Minibinder design against an HD domain-containing protein

The target is an HD domain-containing protein from Elusimicrobia bacterium RIFOXYA2_FULL_53_38.

Target sequence: MKTSKNSRFEKAADWYELLVCADKPSIDLERLSGGGKLSTHPELSALIGCQQDPVWHPEGDAWAHTLLCLDSFAAERVGDEREDYIVGLAVLCHDMGKPATTRPHEGRITSRGHEGAGEVPARAFLSRTGVLPEIMESVIPLVLCHMRPEQLYNAKSSDSAVSRLARAVGGRLDRLVRVCRADKGGRGLSGQPVFPAGEWILEKHRQLNTDLKK

Starting binder sequence: MFEEAAEYLLNLYKDDPGAIAYIRAQMKKAKEGDEALLDAMEVIRAVAREALKEKAEKVKRTGSEQAKRYVKALEKILKDLKSAIEEKEKAMQ

Predicted starting complex, target first:
Amino acid sequence: MKTSKNSRFEKAADWYELLVCADKPSIDLERLSGGGKLSTHPELSALIGCQQDPVWHPEGDAWAHTLLCLDSFAAERVGDEREDYIVGLAVLCHDMGKPATTRPHEGRITSRGHEGAGEVPARAFLSRTGVLPEIMESVIPLVLCHMRPEQLYNAKSSDSAVSRLARAVGGRLDRLVRVCRADKGGRGLSGQPVFPAGEWILEKHRQLNTDLKK
Amino acid sequence: MFEEAAEYLLNLYKDDPGAIAYIRAQMKKAKEGDEALLDAMEVIRAVAREALKEKAEKVKRTGSEQAKRYVKALEKILKDLKSAIEEKEKAMQ
Repeated sequence: MKTSKNSRFEKAADWYELLVCADKPSIDLERLSGGGKLSTHPELSALIGCQQDPVWHPEGDAWAHTLLCLDSFAAERVGDEREDYIVGLAVLCHDMGKPATTRPHEGRITSRGHEGAGEVPARAFLSRTGVLPEIMESVIPLVLCHMRPEQLYNAKSSDSAVSRLARAVGGRLDRLVRVCRADKGGRGLSGQPVFPAGEWILEKHRQLNTDLKK
Repeated sequence: MFEEAAEYLLNLYKDDPGAIAYIRAQMKKAKEGDEALLDAMEVIRAVAREALKEKAEKVKRTGSEQAKRYVKALEKILKDLKSAIEEKEKAMQ
């Protein structure tokens, strides 16, 4: 039986209120998902039961991970509604590629390429909810690139690689780092998350911008 | 050299359709221009680094001779990719 409770979160205004205002977004979204009632948003429904490697993700499936990421994001809002909305949408959407890419591999669970595979489902979700094209085009690069800061950091990549990443996200490495920090905060690992790749990226970006202005 | 590295990884991950699709997407992107090639090389470096980590762990756990050959090849790929990236970046400045 369909209830009026499922009509919440069908439109962009409901998501805006959640992402900009809710102290703990997971509470509202757990109520929505608690009866399998995400039927109008298949991209989010697909995260329920989407298995993750238990060593890296003791929090459970990709939906549980997304909820924790949103709570981590909410705890670090900057108070600019447009910025929080864009980053919050990117956090909500960042793992939408996992259902299509998650598989067992050599005794582990992997999701190689999920950031790239997330573009189509993220665009479908954002379009269906009526998110404005300008906002969508700010969000999608963050989804596509959310694995890149850690990849570049671990590989000790060049200043030029950081500059290319900055261009790929419209100059907004600050938005990208916020997404990645929320992603790290959504892992069910003990202690406070440490994100040295984010610090490294932002420092490199500051240095490059200072040099280029000269 | 990028294509050789990508083909090696395609064979290494031949039973992983998601990895294959990911690597093939980088090969297609690499044809779009110099900056796209550099970005694709960075992604392929990241894939090779993870593969090296996995195979090195298997060597330590089992002593597998096949895993040792993978480690040697992946170390060469990572060295060659890093050099190719540096050379290309210099040429573009």

Every structure and binding outcome described here comes from computational prediction rather than measurement.

1. The first step made the binder mutations Y22->A/E54->L/E89->A, and the predicted effect was negative. Y22, in helix 2, had rested against target R112 and G113 and hydrogen-bonded to E115; alanine only grazed G113. E54 in helix 3 lost its salt bridge to target R112. E89 in helix 4 lost its bridge to target R164 and its contacts with S158 and S160. New contacts elsewhere, including binder A19 against target R112, apparently could not replace these polar partners. The starting design remained the parent.

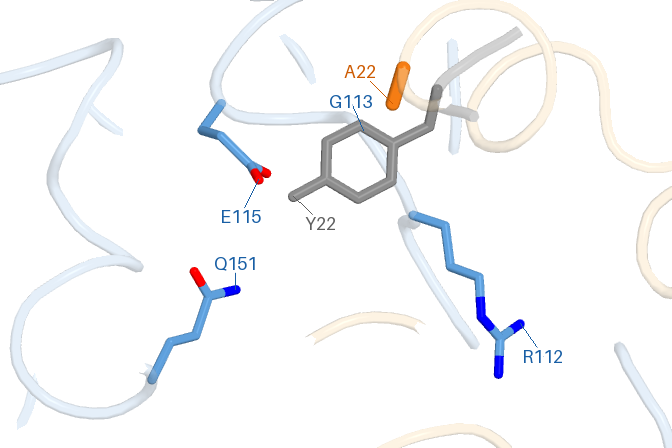
Binder Y22->A near target R112, G113, E115 and Q151, with the old side chain gray, the new one orange and target residues blue. Dashes in these pictures mark polar contacts in a single prediction; the text follows the consensus of the predictions, so the two can differ.

2. With Y22->F/L38->R, the modelled interface deteriorated sharply, and no reliable pose was found. Phenylalanine keeps the ring but lacks the hydroxyl that could hydrogen-bond to target E115. L38, in helix 3, had lain against target R164, so arginine there would put two positive charges together. Either change could have been responsible, and both were discarded.

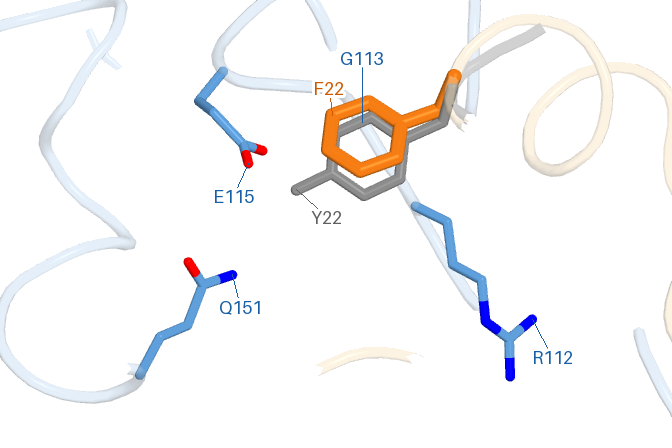
Y22->F, laid onto the parent's pose, with target R112, G113, E115 and Q151.

3. The loop mutation Y13->W had essentially no predicted effect. Tyrosine had both touched and hydrogen-bonded to target R112, whereas tryptophan kept only the packing. A larger aromatic face against the arginine may have offset the lost bond. The parent was unchanged.

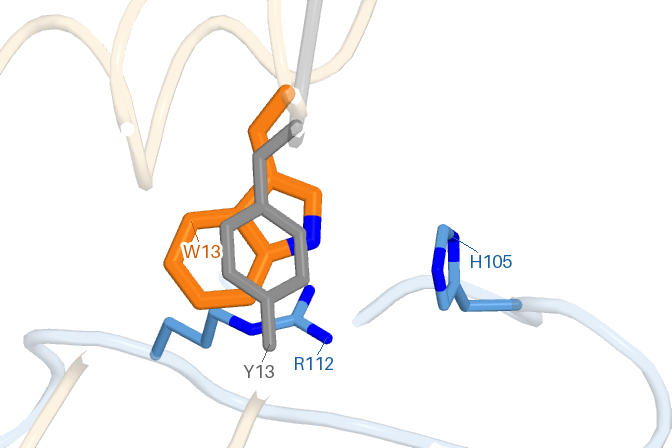
Y13->W beside target H105 and R112.

4. R45->Q, in helix 3, made the design more likely to bind, by the model. The arginine had leaned on target A155 and hydrogen-bonded to its backbone and to S157, while glutamine merely brushed A155. These losses do not explain the gain. An unfavorable approach of binder K29 to target R148 disappeared, but it had also done so in steps 1 and 3 without a net benefit. Possibly, removing a positive charge suited this arginine-rich surface. The variant became the parent.

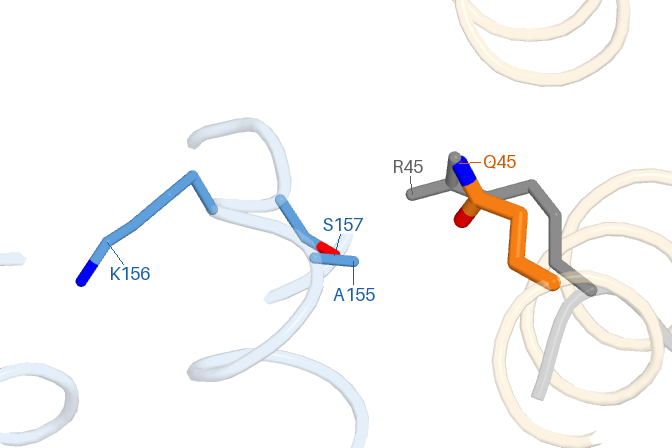
R45->Q beside target A155, K156 and S157.

5. The predicted effect of E42->F was strongly negative, leaving the binder without a credible placement. In the new parent, this helix 3 glutamate formed salt bridges with target R148 and R164. A bulky, uncharged ring can make neither, which suggests that the site needed charge pairing more than hydrophobic surface. E42 was retained.

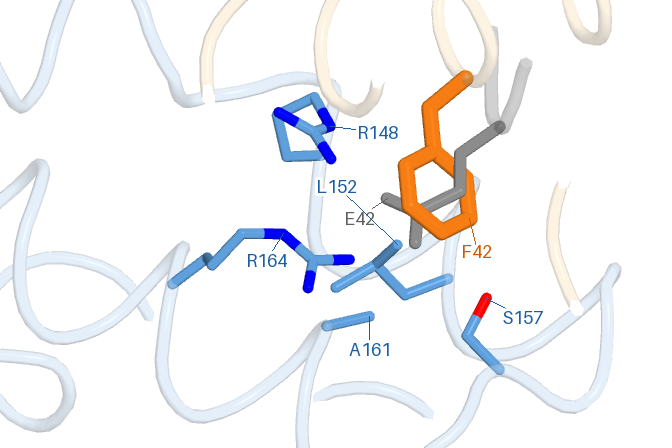
E42->F among target R148, L152, S157, A161 and R164.

6. The modelled interface deteriorated with E35->V/R49->Q, both in helix 3. E35 had lain along target R164 and formed a salt bridge with R167; valine made no lasting contact. R49 had covered target N154 and A155, which the shorter glutamine hardly reached. Binder K82 gained hydrogen bonds to the target backbone at A155 and K156, seemingly too little to compensate. Neither mutation was kept.

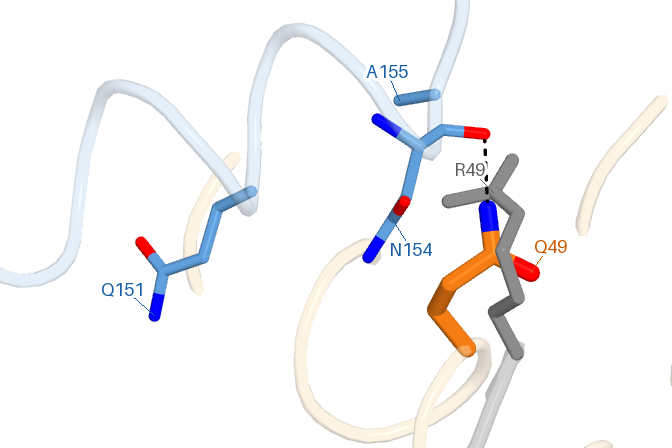
R49->Q near target Q151, N154 and A155.

7. R49->K/E50->K/E89->S left the design far less likely to bind, by the model, and its pose could not be established. In helix 3, lysine replaced the arginine lying against target N154 and A155, and another lysine reversed the charge of E50, which skimmed target R112. Serine removed the helix 4 acid paired with target R164. The shift toward positive charge was a plausible cause, though no mutation was isolated. The parent stood.

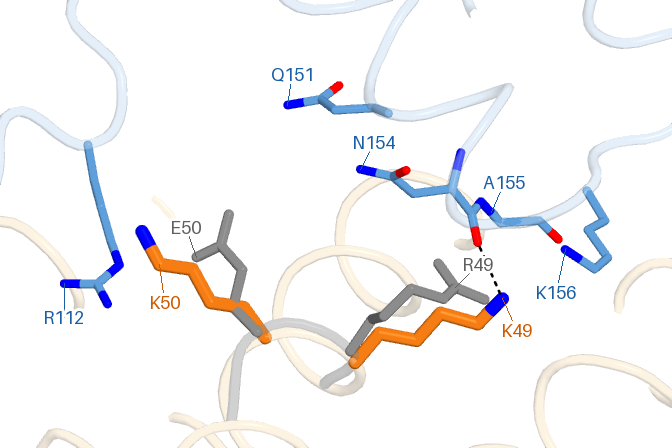
R49->K/E50->K with target R112, Q151, N154, A155 and K156.

8. D16->N/D39->E/A46->T had a large negative predicted effect, with no dependable complex to inspect. In the parent, loop residue D16 touched target H105. In helix 3, D39 bridged to target R148 and R164, and A46 sat against Q151. Each change looks mild, but together they removed one charge, lengthened an acid and put a branched side chain where a methyl group had fitted. Their shares could not be separated, and all were dropped.

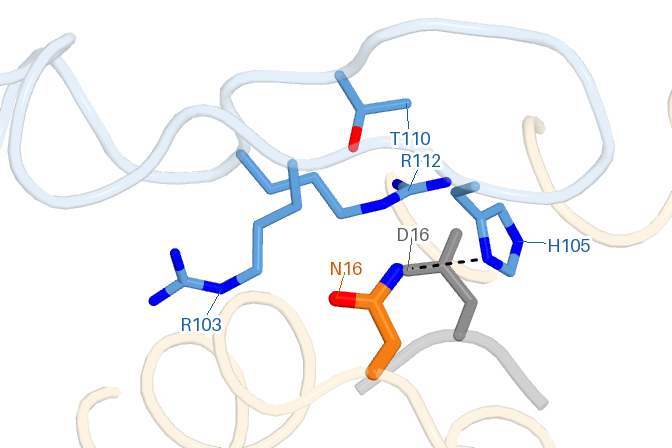
D16->N near target R103, H105, T110 and R112.

9. For the loop mutation D15->P, the predicted effect was negative. Neither residue held a persistent contact with the target, and binder Y13 even gained one with target H105, so the contacts offer no explanation. Proline restricts the backbone and may have disturbed the loop carrying Y13 and D16. Aspartate stayed.

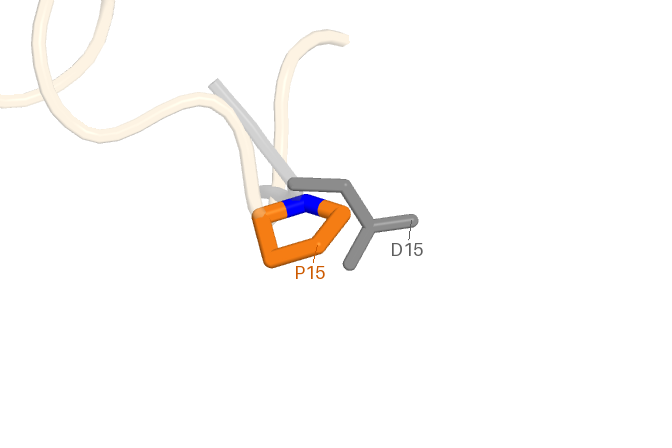
D15->P, with the old binder laid onto the new pose and no target residue close enough to be drawn.

10. G18->Y/E42->K caused the modelled interface to deteriorate severely, and no trustworthy pose emerged. G18, in helix 2, lay at the edge of target R103 and R112, where a tyrosine might not have had room. Lysine at binder position 42 would face target R148 and R164 with a like charge in place of the salt bridges. That agreed with step 5, although the tyrosine could also have contributed. The pair was rejected.

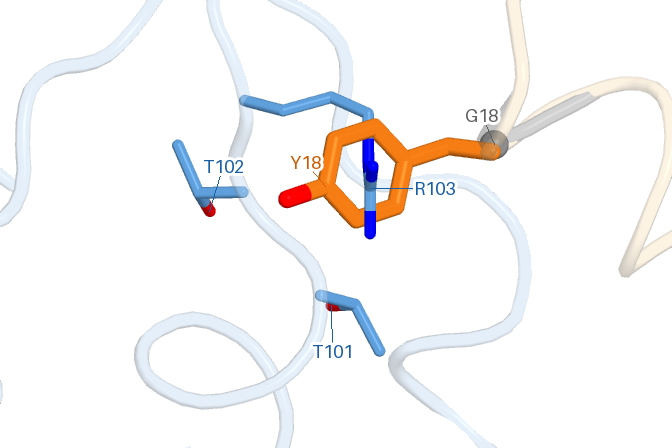
G18->Y, laid onto the parent's pose, with target T101, T102 and R103.

11. With Y13->W/D39->N, the modelled interface improved. Y13 had only slight contact with target R112 in this parent, and tryptophan settled against it. Binder A19 also came against R112, while binder D16 gained a salt bridge to it and a contact with target R103. In helix 3, N39 exchanged the salt bridges to target R148 and R164 for a hydrogen bond and packing with R164. Tryptophan alone had been neutral in step 3, but on a different parent, so the credit could not be assigned. Both mutations were carried forward.

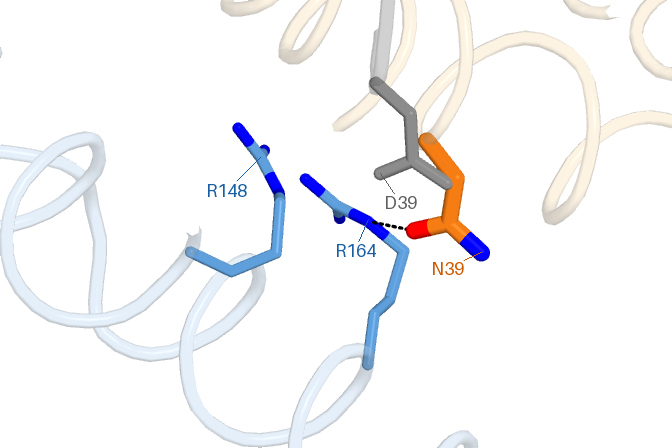
D39->N beside target R148 and R164.

12. The design became much less likely to bind, by the model, after L38->E/R49->K/E54->N, and the prediction gave no firm placement. All three positions lie in helix 3. L38 had offered a nonpolar surface to target R164, R49 had touched A155, and E54 had paired with R112. Glutamate beside R164 might look attractive, but any benefit did not rescue this combination. R49->K had also appeared in step 7, again with other changes. The parent was retained.

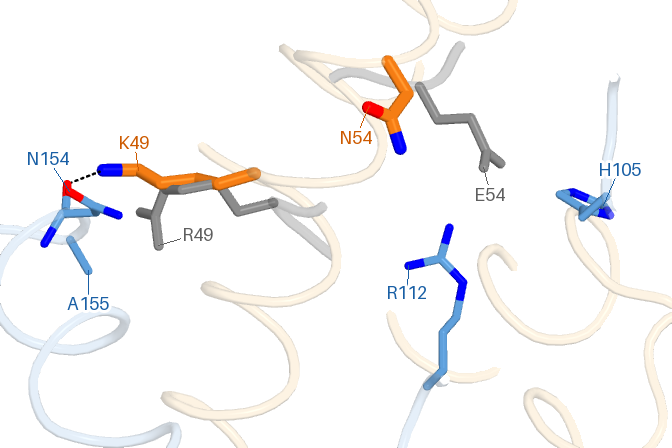
R49->K/E54->N with target H105, R112, N154 and A155.

13. E42->Q/A46->V, in helix 3, had a strongly negative predicted effect and yielded no convincing pose. Glutamine nearly matches the shape of E42, which touched target A161, but lacks the charge for its bridges to R148 and R164. Valine, like threonine in step 8, added a branched side chain opposite target Q151. Lost charge, crowding or both could account for the result, and neither mutation was adopted.

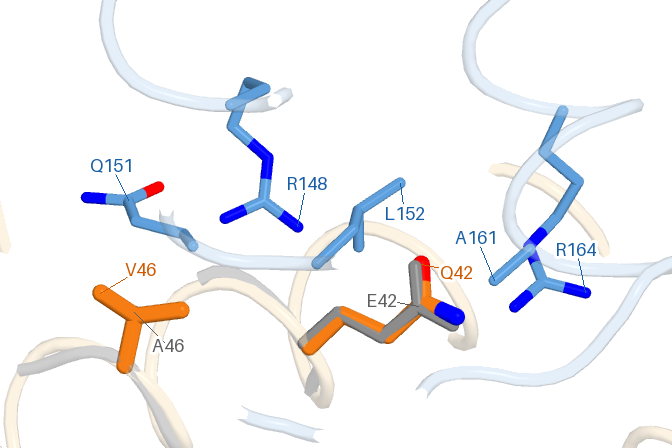
E42->Q/A46->V, laid onto the parent's pose, with target R148, Q151, L152, A161 and R164.

14. The predicted effect of E42->D was positive. The shorter acid kept the salt bridge to target R164 but gave up R148 and A161, and binder N39 lost its hydrogen bond to R164. Contacts alone therefore do not explain the improvement. Unlike phenylalanine, lysine and glutamine, aspartate preserved the negative charge, which suggests that charge mattered more here than reach. This design became the parent.

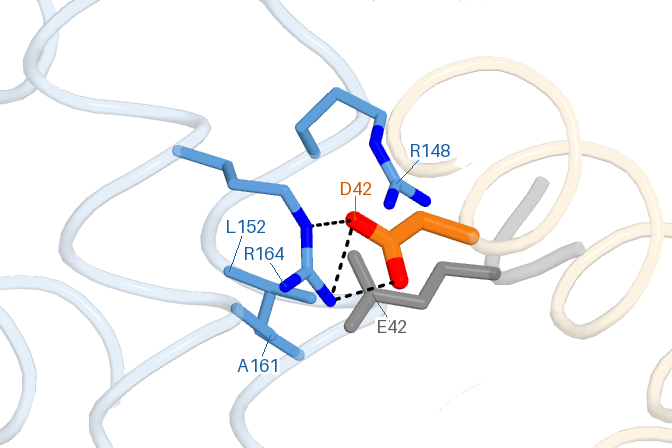
E42->D among target R148, L152, A161 and R164.

15. D15->Q left the modelled interface much as it was. Both side chains made only glancing contact with target R103. This loop position evidently did not need its charge, supporting the inference that proline had acted through the backbone in step 9. The parent kept D15.

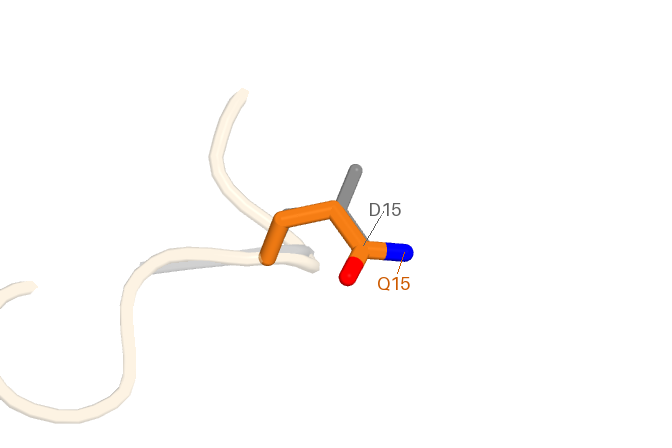
D15->Q, with no target residue close enough to be drawn.

16. Under D15->G/D42->S/E89->Y, the modelled interface deteriorated greatly, and the binder could not be placed with confidence. D42 in helix 3 and E89 in helix 4 had both formed salt bridges with target R164, and E89 had also touched S160. Removing both acids from that arginine was the likeliest cause, although glycine may have loosened the loop near target R103. None of the mutations was kept.

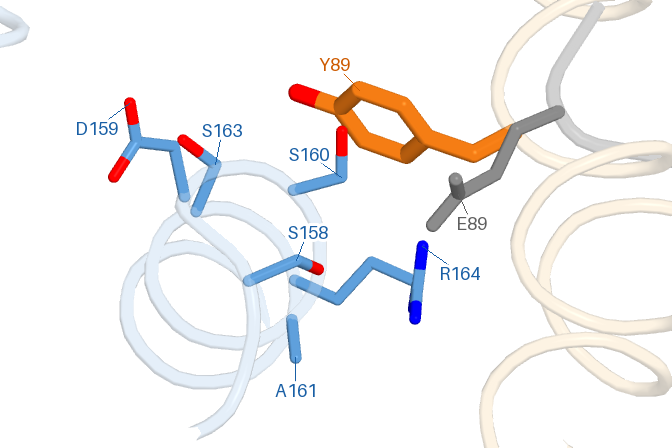
E89->Y, laid onto the parent's pose, with target S158, D159, S160, A161, S163 and R164.

17. V43->I/K55->Q/K90->R made the design more likely to bind, by the model. In helix 3, isoleucine lay against target R148 as valine had, and its extra carbon may have improved the fit. Binder positions 55 in helix 3 and 90 in helix 4 had no sustained target contact before or after, while binder E89 lost its contact with target S160. The contacts did not reveal the source of the gain. All three mutations were kept.

The design from step 17 was the best overall. It carried Y13->W/D39->N/E42->D/V43->I/R45->Q/K55->Q/K90->R, had a confidently predicted interface, and was far more likely to bind than the starting design, by the model.

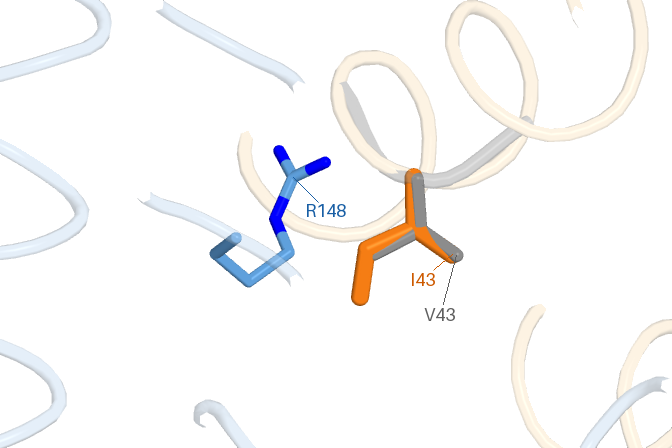
V43->I beside target R148.

Final binder sequence: MFEEAAEYLLNLWKDDPGAIAYIRAQMKKAKEGDEALLNAMDIIQAVAREALKEQAEKVKRTGSEQAKRYVKALEKILKDLKSAIEEKERAMQ

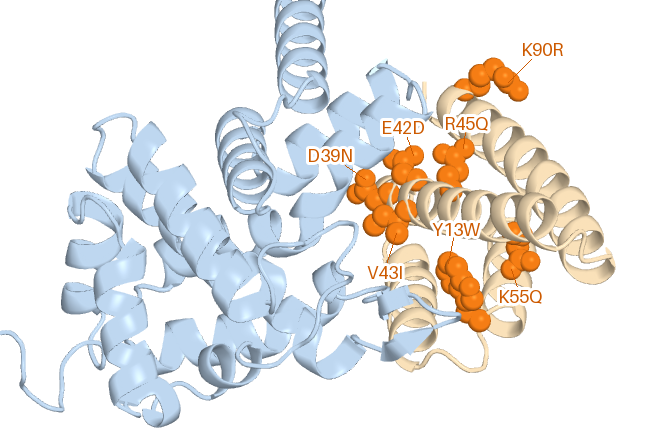
The whole final complex, with the target pale blue, the binder pale orange and side chains that differ from the start as orange spheres.

The predictions favor a binder that meets two target arginines, R112 and R164, with acids for their charge and nonpolar groups for their flanks. Around R112, binder D16, E50 and E54 supplied salt bridges, while W13 and A19 supplied packing; D16 also paired with target R103. Nearby, binder Y22 lay over target G113, E115 and G116 and hydrogen-bonded to E115, and binder K58 paired with target E106. Around R164, binder D42 and E89 supplied the charge and L38 the nonpolar surface, with E35 reaching on to target R167. Position 42 had the clearest preference, for an acid and particularly aspartate.

Between these sites, the predictions favor an aliphatic side chain at binder position 43 against target R148, a small one at 46 against Q151, and arginine at 49 against A155. Glutamine was preferred to arginine at 45, and position 39 did not need a charge. They argue against proline at 15 and a bulky neutral residue at 42. More tentatively, because the mutations came in groups, they also disfavor positive charges facing the target's arginines, branched residues at 46, and replacing Y22, E35, L38, R49, E54 or E89.